The target was an RNA polymerase sigma-70 region 2 domain-containing protein from Sphingomonadales.

Target sequence: MSFDDVIRSHSGLLSRIALAYEADPSQREDLKQEIVLAVWRALPSFRGQSSLKTYVASIAQKRAVTHVSRRVRSPVTEELDEELPTADLQPDEAAIVADRRARLLAAMRELSVAQRETATLMLEGFSFIEIGETLGITANAAMLRCQRAKASLVEHMGAAHGR

Starting nanobody, numbered sequentially along the chain: EVQLAESGGGLVEPGGSLRLSCAASGRTISRRILGWGRQAPGKQRELVATISSRGRTYYVDSVKGRFTISRDNAKNTVYLQMNSLKPEDTAVYYCNALDLLGFFGAYRSWGQGTQVTVSS

Here is the predicted structure of the unmutated complex.
């Protein structure tokens, strides 16, 4: 499987991880490129000991965490929906979906790094086993983190944003 | 769509140096991952060097320390400086640009290639 095939088949996952960690479109593009190059460097070491999805997600999460830890304190303007499809929705339905997505992403960015790692994978549909493999924790620890991340997301969306 | 044209290939003795250039036209390369790949006779094309829009570089082990990729966004150009060339580096070298299409994929454009031959 070529590197290009890997990026093409996982571009959605990698882009959604970057979106969860960086609201600024320019800096998000920088993060996406860092992730892609990190995957390229790491792919020759992949031995099939986990799924390819788990392997590339682990790389992406590590780059995203490093990006956030290196981020200089700066105002960040939130921009959403440029990369997300809303096909077959009426204009009013598209606006409702876009608004809910924006609030969810804003809430995710308020989570601690550990909770955000878990929430991002949870929303991507990873099982507790897959989350554990991606983050280097047990499946039971992943389950507990998911419970806490869900609670924090509900709190941030209900208390802070009103919508 | 970006179009890529390589130059600077040629015949060189082992230990020699070459500098490849790749001129882009059509659209700007300033926001794209750029790179160089190579294809030796009878082998699959392989990526050897990449550079992000912010200038972060990555190399395969076989060229690390000998090859240097650089970019000049103002001139819409990417370069590959190849030093300490070995017969194993003989290949057609292709410039490329990777466009990340968000949630729906990625697309890589390739140039037509320039021949590099390392022999005594």

Every structure and binding outcome described here was predicted by computation, not measured.

## Candidate 1

Mutating arginine 31 to glycine in CDR1 and arginine 54 to serine in CDR2 gave a poorer predicted binder than the starting design. Arg31 had made a backbone hydrogen bond to target Gln33, and Arg54 a salt bridge to target Asp30. The candidate could not be placed reliably. Losing the charge pair may have hurt, but the two effects were inseparable.

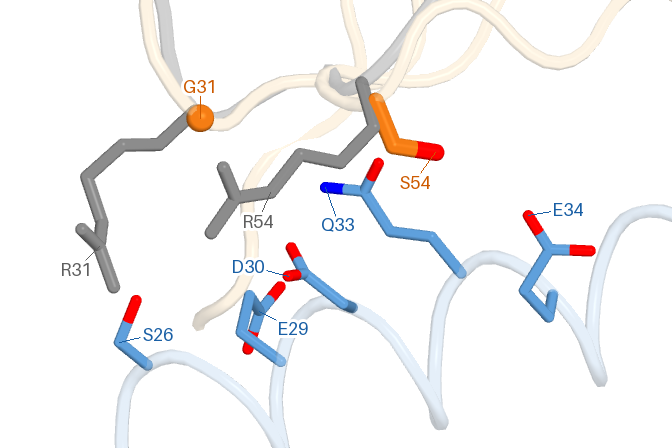
Arginine 31 to glycine and arginine 54 to serine, overlaid on the earlier pose near target Asp30 and Gln33, with old side chains gray, new ones orange and target residues blue. Here and below, any dashes link polar atoms that lie close in one sampled model; only those that persist from model to model count as bonds in the text.

## Candidate 2

Leucine 98 to phenylalanine, in CDR3, was disfavored by the calculation. The leucine had only grazed target Val36, and with phenylalanine no dependable pose emerged. The rigid ring perhaps fitted poorly at the base of the loop.

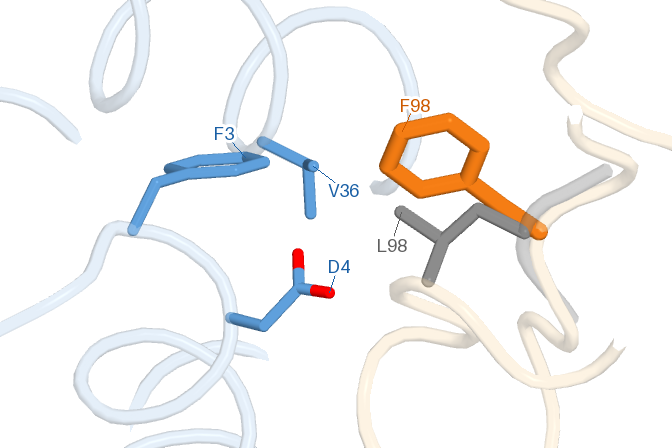
Leucine 98 to phenylalanine, overlaid on the earlier pose near target Phe3 and Val36.

## Candidate 3

Arginine 31 to alanine, alone, made the nanobody less likely to bind, by the model. The pose became uncertain. Alanine can make the same backbone hydrogen bond to target Gln33, so that contact did not explain the loss.

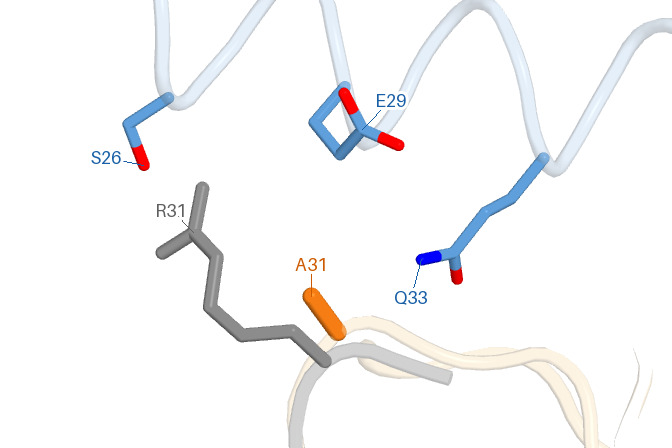
Arginine 31 to alanine, near target Glu29 and Gln33.

## Candidate 4

Arginine 31 to methionine produced a poorer predicted binder, again without a trustworthy pose. Methionine keeps much of arginine's length but lacks its charge, which may have suited the acidic target residues around Gln33.

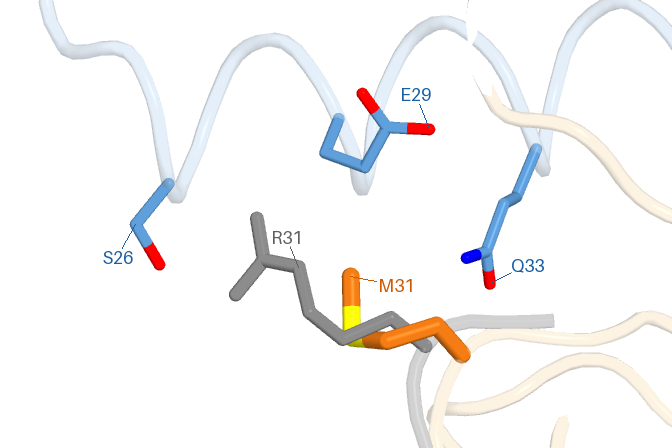
Arginine 31 to methionine, near target Glu29 and Gln33.

## Candidate 5

Tyrosine 59 to isoleucine in CDR2, with glycine 102 to tyrosine in CDR3, was disfavored by the calculation. Tyr59 had brushed target Trp40, while Gly102 lay lightly against target Ser11, Gly12, Ser15, Lys32 and Glu83. The new complex was too uncertain to show which mutation mattered.

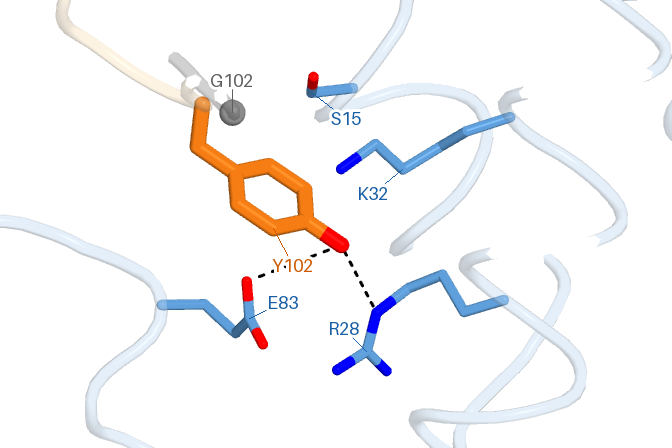
Glycine 102 to tyrosine, near target Ser15, Lys32 and Glu83.

## Candidate 6

With tyrosine 58 to isoleucine in CDR2 and leucine 100 to lysine in CDR3, the model judged binding less likely. Tyr58 had rested against target Leu37, Trp40 and Arg41, and Leu100 against target Lys32, Gln33 and Val36. No reliable pose remained. A positive charge beside target Lys32 and the nonpolar Val36 was a plausible, though unisolated, cause.

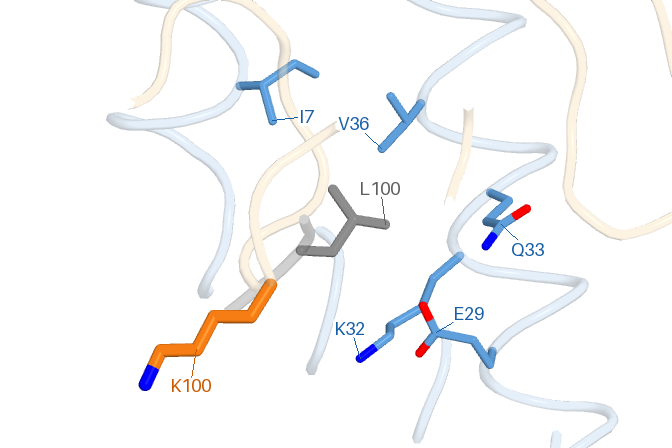
Leucine 100 to lysine, overlaid on the earlier pose near target Lys32, Gln33 and Val36.

## Candidate 7

Glycine 102 to valine yielded a poorer predicted binder. The glycine's light contacts gave way to an unresolved pose. Valine branches close to the backbone and may have restricted the shape of CDR3.

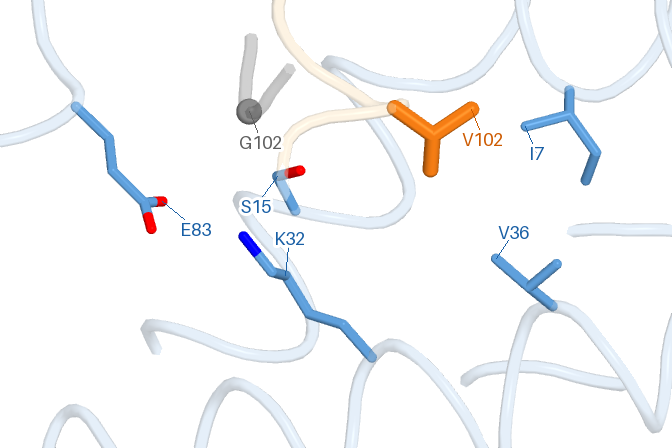
Glycine 102 to valine, overlaid on the earlier pose near target Ser15, Lys32 and Glu83.

## Candidate 8

Phenylalanine 104 to threonine, in CDR3, was favored by the calculation and carried forward. The ring had leaned on Pro85 in a target loop, whereas threonine just reached Arg8 and Ser11 on a target helix. A small polar residue may have suited these polar neighbors, although such faint contacts hardly explained the gain.

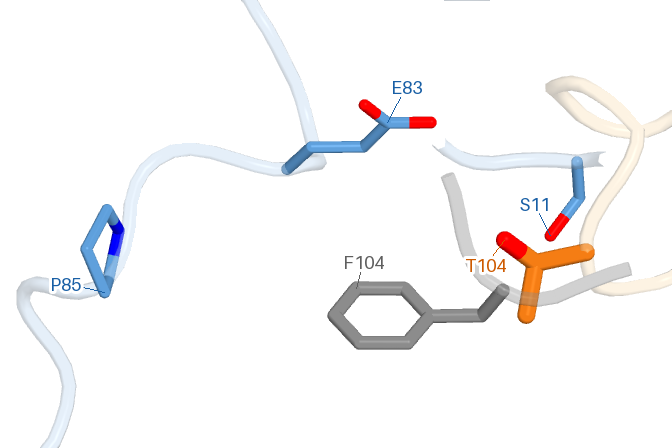
Phenylalanine 104 to threonine, near target Ser11 and Pro85.

## Candidate 9

Arginine 32 to tyrosine in CDR1, together with serine 53 to glutamine in CDR2, gave a much poorer predicted binder than the best design so far. Arg32 had skimmed target Gln33, which Ser53 held through backbone and side-chain hydrogen bonds. The candidate had no credible pose. Glutamine may have been too long for that arrangement, but the tyrosine could equally have been responsible.

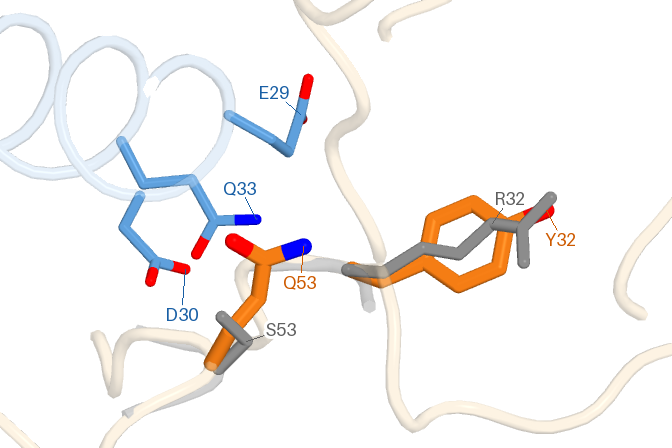
Arginine 32 to tyrosine and serine 53 to glutamine, overlaid on the earlier pose near target Asp30 and Gln33.

## Candidate 10

Serine 52 to threonine, in CDR2, made binding more likely, by the model, and was kept alongside Thr104. Serine had made only glancing contact with target Gln33 and Glu34. Threonine sat firmly against Gln33, its extra methyl group probably filling a gap without sacrificing the hydroxyl. Elsewhere, binder Gly102 gained a backbone hydrogen bond to target Ser15.

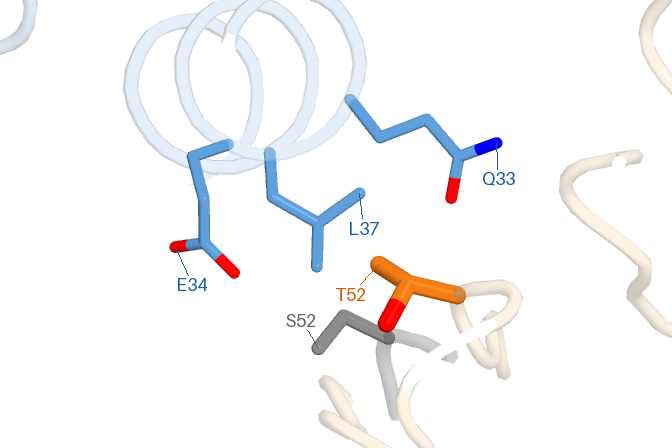
Serine 52 to threonine, near target Gln33, Glu34 and Leu37.

## Candidate 11

Serine 53 to asparagine left predicted binding about the same and was not adopted. Asparagine kept the backbone hydrogen bond to target Gln33 and lay against that residue, but its side chain bonded to target Asp30 instead. Binder Thr50 also gained contact with target Leu37. The exchange of polar partners appeared roughly even.

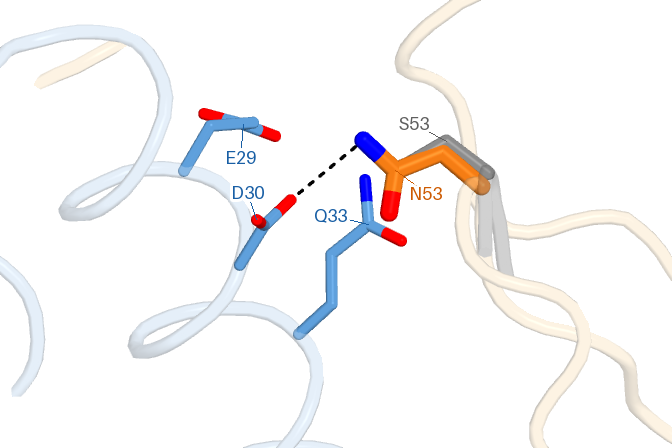
Serine 53 to asparagine, near target Asp30 and Gln33.

## Candidate 12

The calculation disfavored isoleucine 33 to leucine in CDR1 combined with glycine 105 to valine in CDR3. Leucine retained isoleucine's contacts with target Gln33 and Val36 and added Leu37. Gly105 had grazed target Ser11, while valine grazed target Asp4 and Arg8. Binder Thr50 and Val60 also gained packing, so the contacts did not account for the decline.

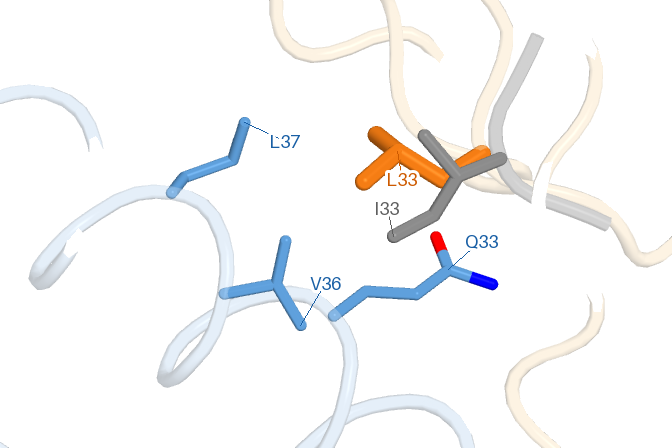
Isoleucine 33 to leucine, near target Gln33, Val36 and Leu37.

## Candidate 13

Arginine 31 to aspartate plus leucine 98 to aspartate left the nanobody far less likely to bind, by the model. With no dependable pose, neither the former bond to target Gln33 nor the light touch on target Val36 could be traced. Reversing a charge near an acidic surface and placing a carboxylate beside a nonpolar residue could both have been costly.

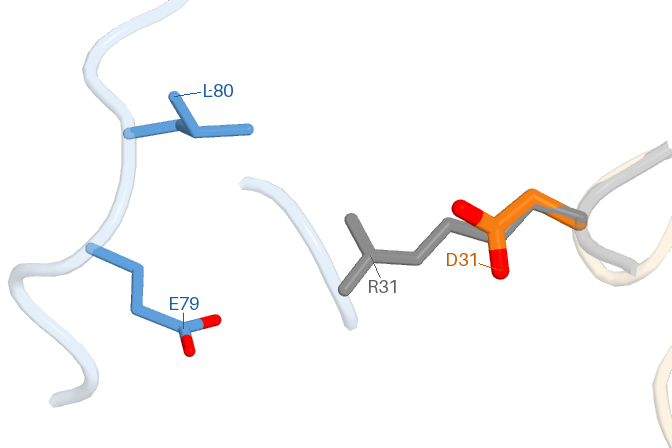
Arginine 31 to aspartate, overlaid on the earlier pose near target Glu79 and Leu80.

## Candidate 14

Arginine 108 to serine, in CDR3, made a poorer predicted binder. Arginine had lain against target Asp4 and formed a salt bridge with it, whereas serine offered only a hydrogen bond. A short neutral side chain apparently could not replace the long cation.

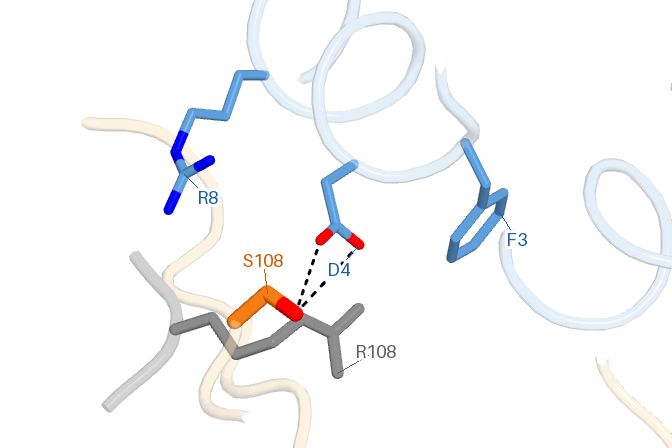
Arginine 108 to serine, near target Asp4 and Arg8.

## Candidate 15

Arginine 31 to alanine, now paired with glycine 105 to tryptophan, was strongly disfavored by the calculation. Ala31 preserved the backbone hydrogen bond to target Gln33, while Trp105 lost glycine's slight contact with target Ser11 and found no lasting partner. Alanine had already been unfavorable alone, and the bulky ring may have added to the penalty.

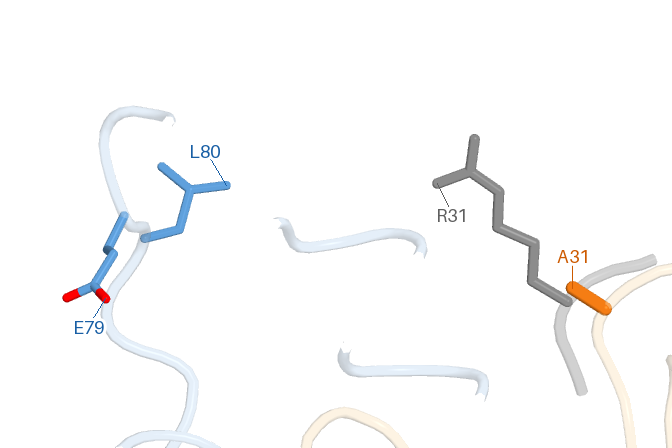
Arginine 31 to alanine, with target Glu79 and Leu80.

## Candidate 16

Glycine 102 to glutamate with glycine 105 to serine was about as likely to bind as the best design so far, by the model, and was set aside. Glu102 lost the backbone hydrogen bond to target Ser15 and approached the similarly charged target Glu82. Ser105 made no persistent contact. These changes looked unfavorable and left the even outcome unexplained, but position 102 evidently could accept a side chain.

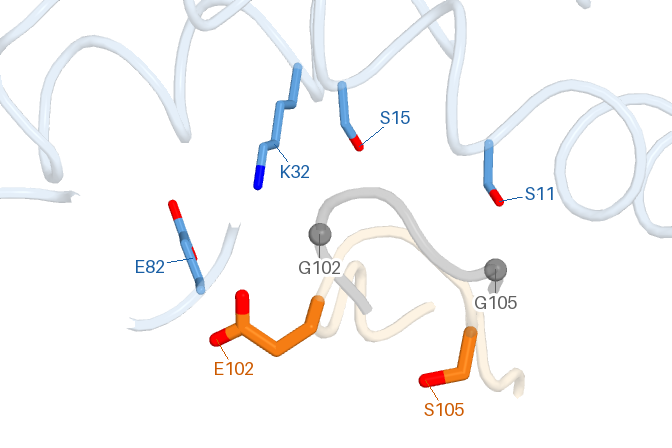
Glycine 102 to glutamate and glycine 105 to serine, near target Ser11, Ser15 and Glu82.

## Candidate 17

Arginine 56 to serine and tyrosine 58 to alanine, both in CDR2, gave a better predicted binder and were retained. Arg56 had formed a salt bridge with target Glu34 but also lay near the positive target Arg41 and Arg63. Serine hydrogen-bonded to Glu34 without that repulsion. Ala58 still met target Leu37 and Trp40, giving up tyrosine's contact with Arg41.

Binder Thr57 and Ala106 gained backbone hydrogen bonds to target Arg41 and Arg8, respectively, and binder Thr50 reached target Leu37. Smaller side chains may have let CDR2 settle closer, though neither mutation could be credited alone.

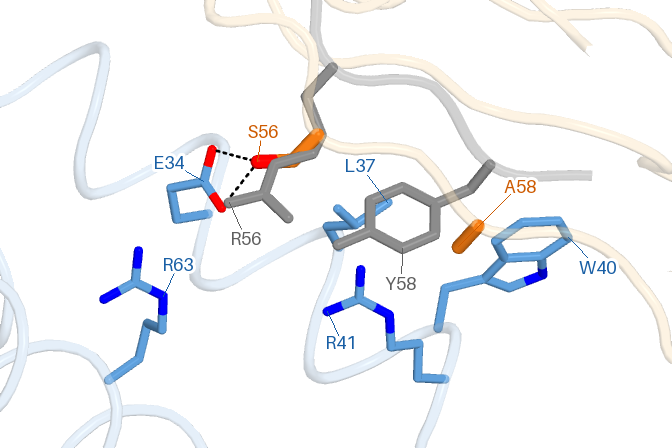
Arginine 56 to serine and tyrosine 58 to alanine, near target Glu34, Leu37, Trp40 and Arg41.

## The resulting design

Candidate 17 was the best overall, carrying Thr52, Ser56, Ala58 and Thr104. It was a far better predicted binder than the starting nanobody, with a confidently modelled interface.

Final sequence: EVQLAESGGGLVEPGGSLRLSCAASGRTISRRILGWGRQAPGKQRELVATITSRGSTAYVDSVKGRFTISRDNAKNTVYLQMNSLKPEDTAVYYCNALDLLGFTGAYRSWGQGTQVTVSS

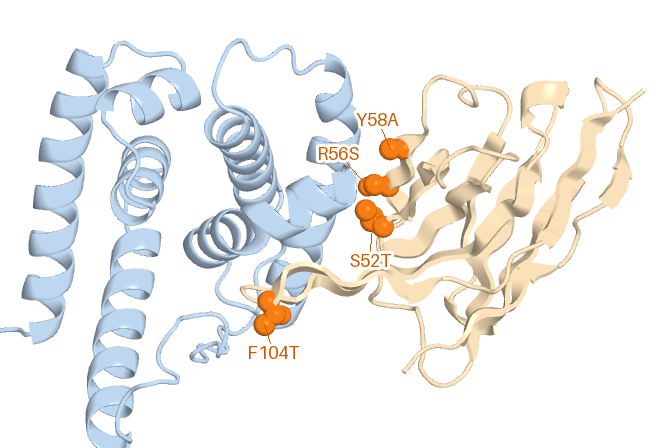
The whole final complex, with the target pale blue, the binder pale orange and the mutated side chains as orange spheres.

The predictions favored nonpolar cover for target Val36, Leu37 and Trp40, supplied by binder Ile33, Thr50, Ala58, Leu100 and framework Leu47, while binder Phe103 lay between target Gly12 and Arg16 and the loop from Glu83 to Pro85. Target Gln33 was the polar hub, held by binder Arg31, Thr52 and Ser53. Small hydroxyl side chains suited binder positions 52, 53, 56 and 104.

Charge was favored selectively. Binder Arg54 and Arg108 paired with target Asp30 and Asp4, and every candidate lacking Arg31 fared worse. Near target Glu34, with its basic neighbors, the preferred combination was a neutral serine at binder position 56 and alanine at 58. The predictions argued against phenylalanine at binder position 98 and valine at 102. Less certainly, because the evidence came from paired mutations, they also argued against charge at 98 or 100 and bulk at 105.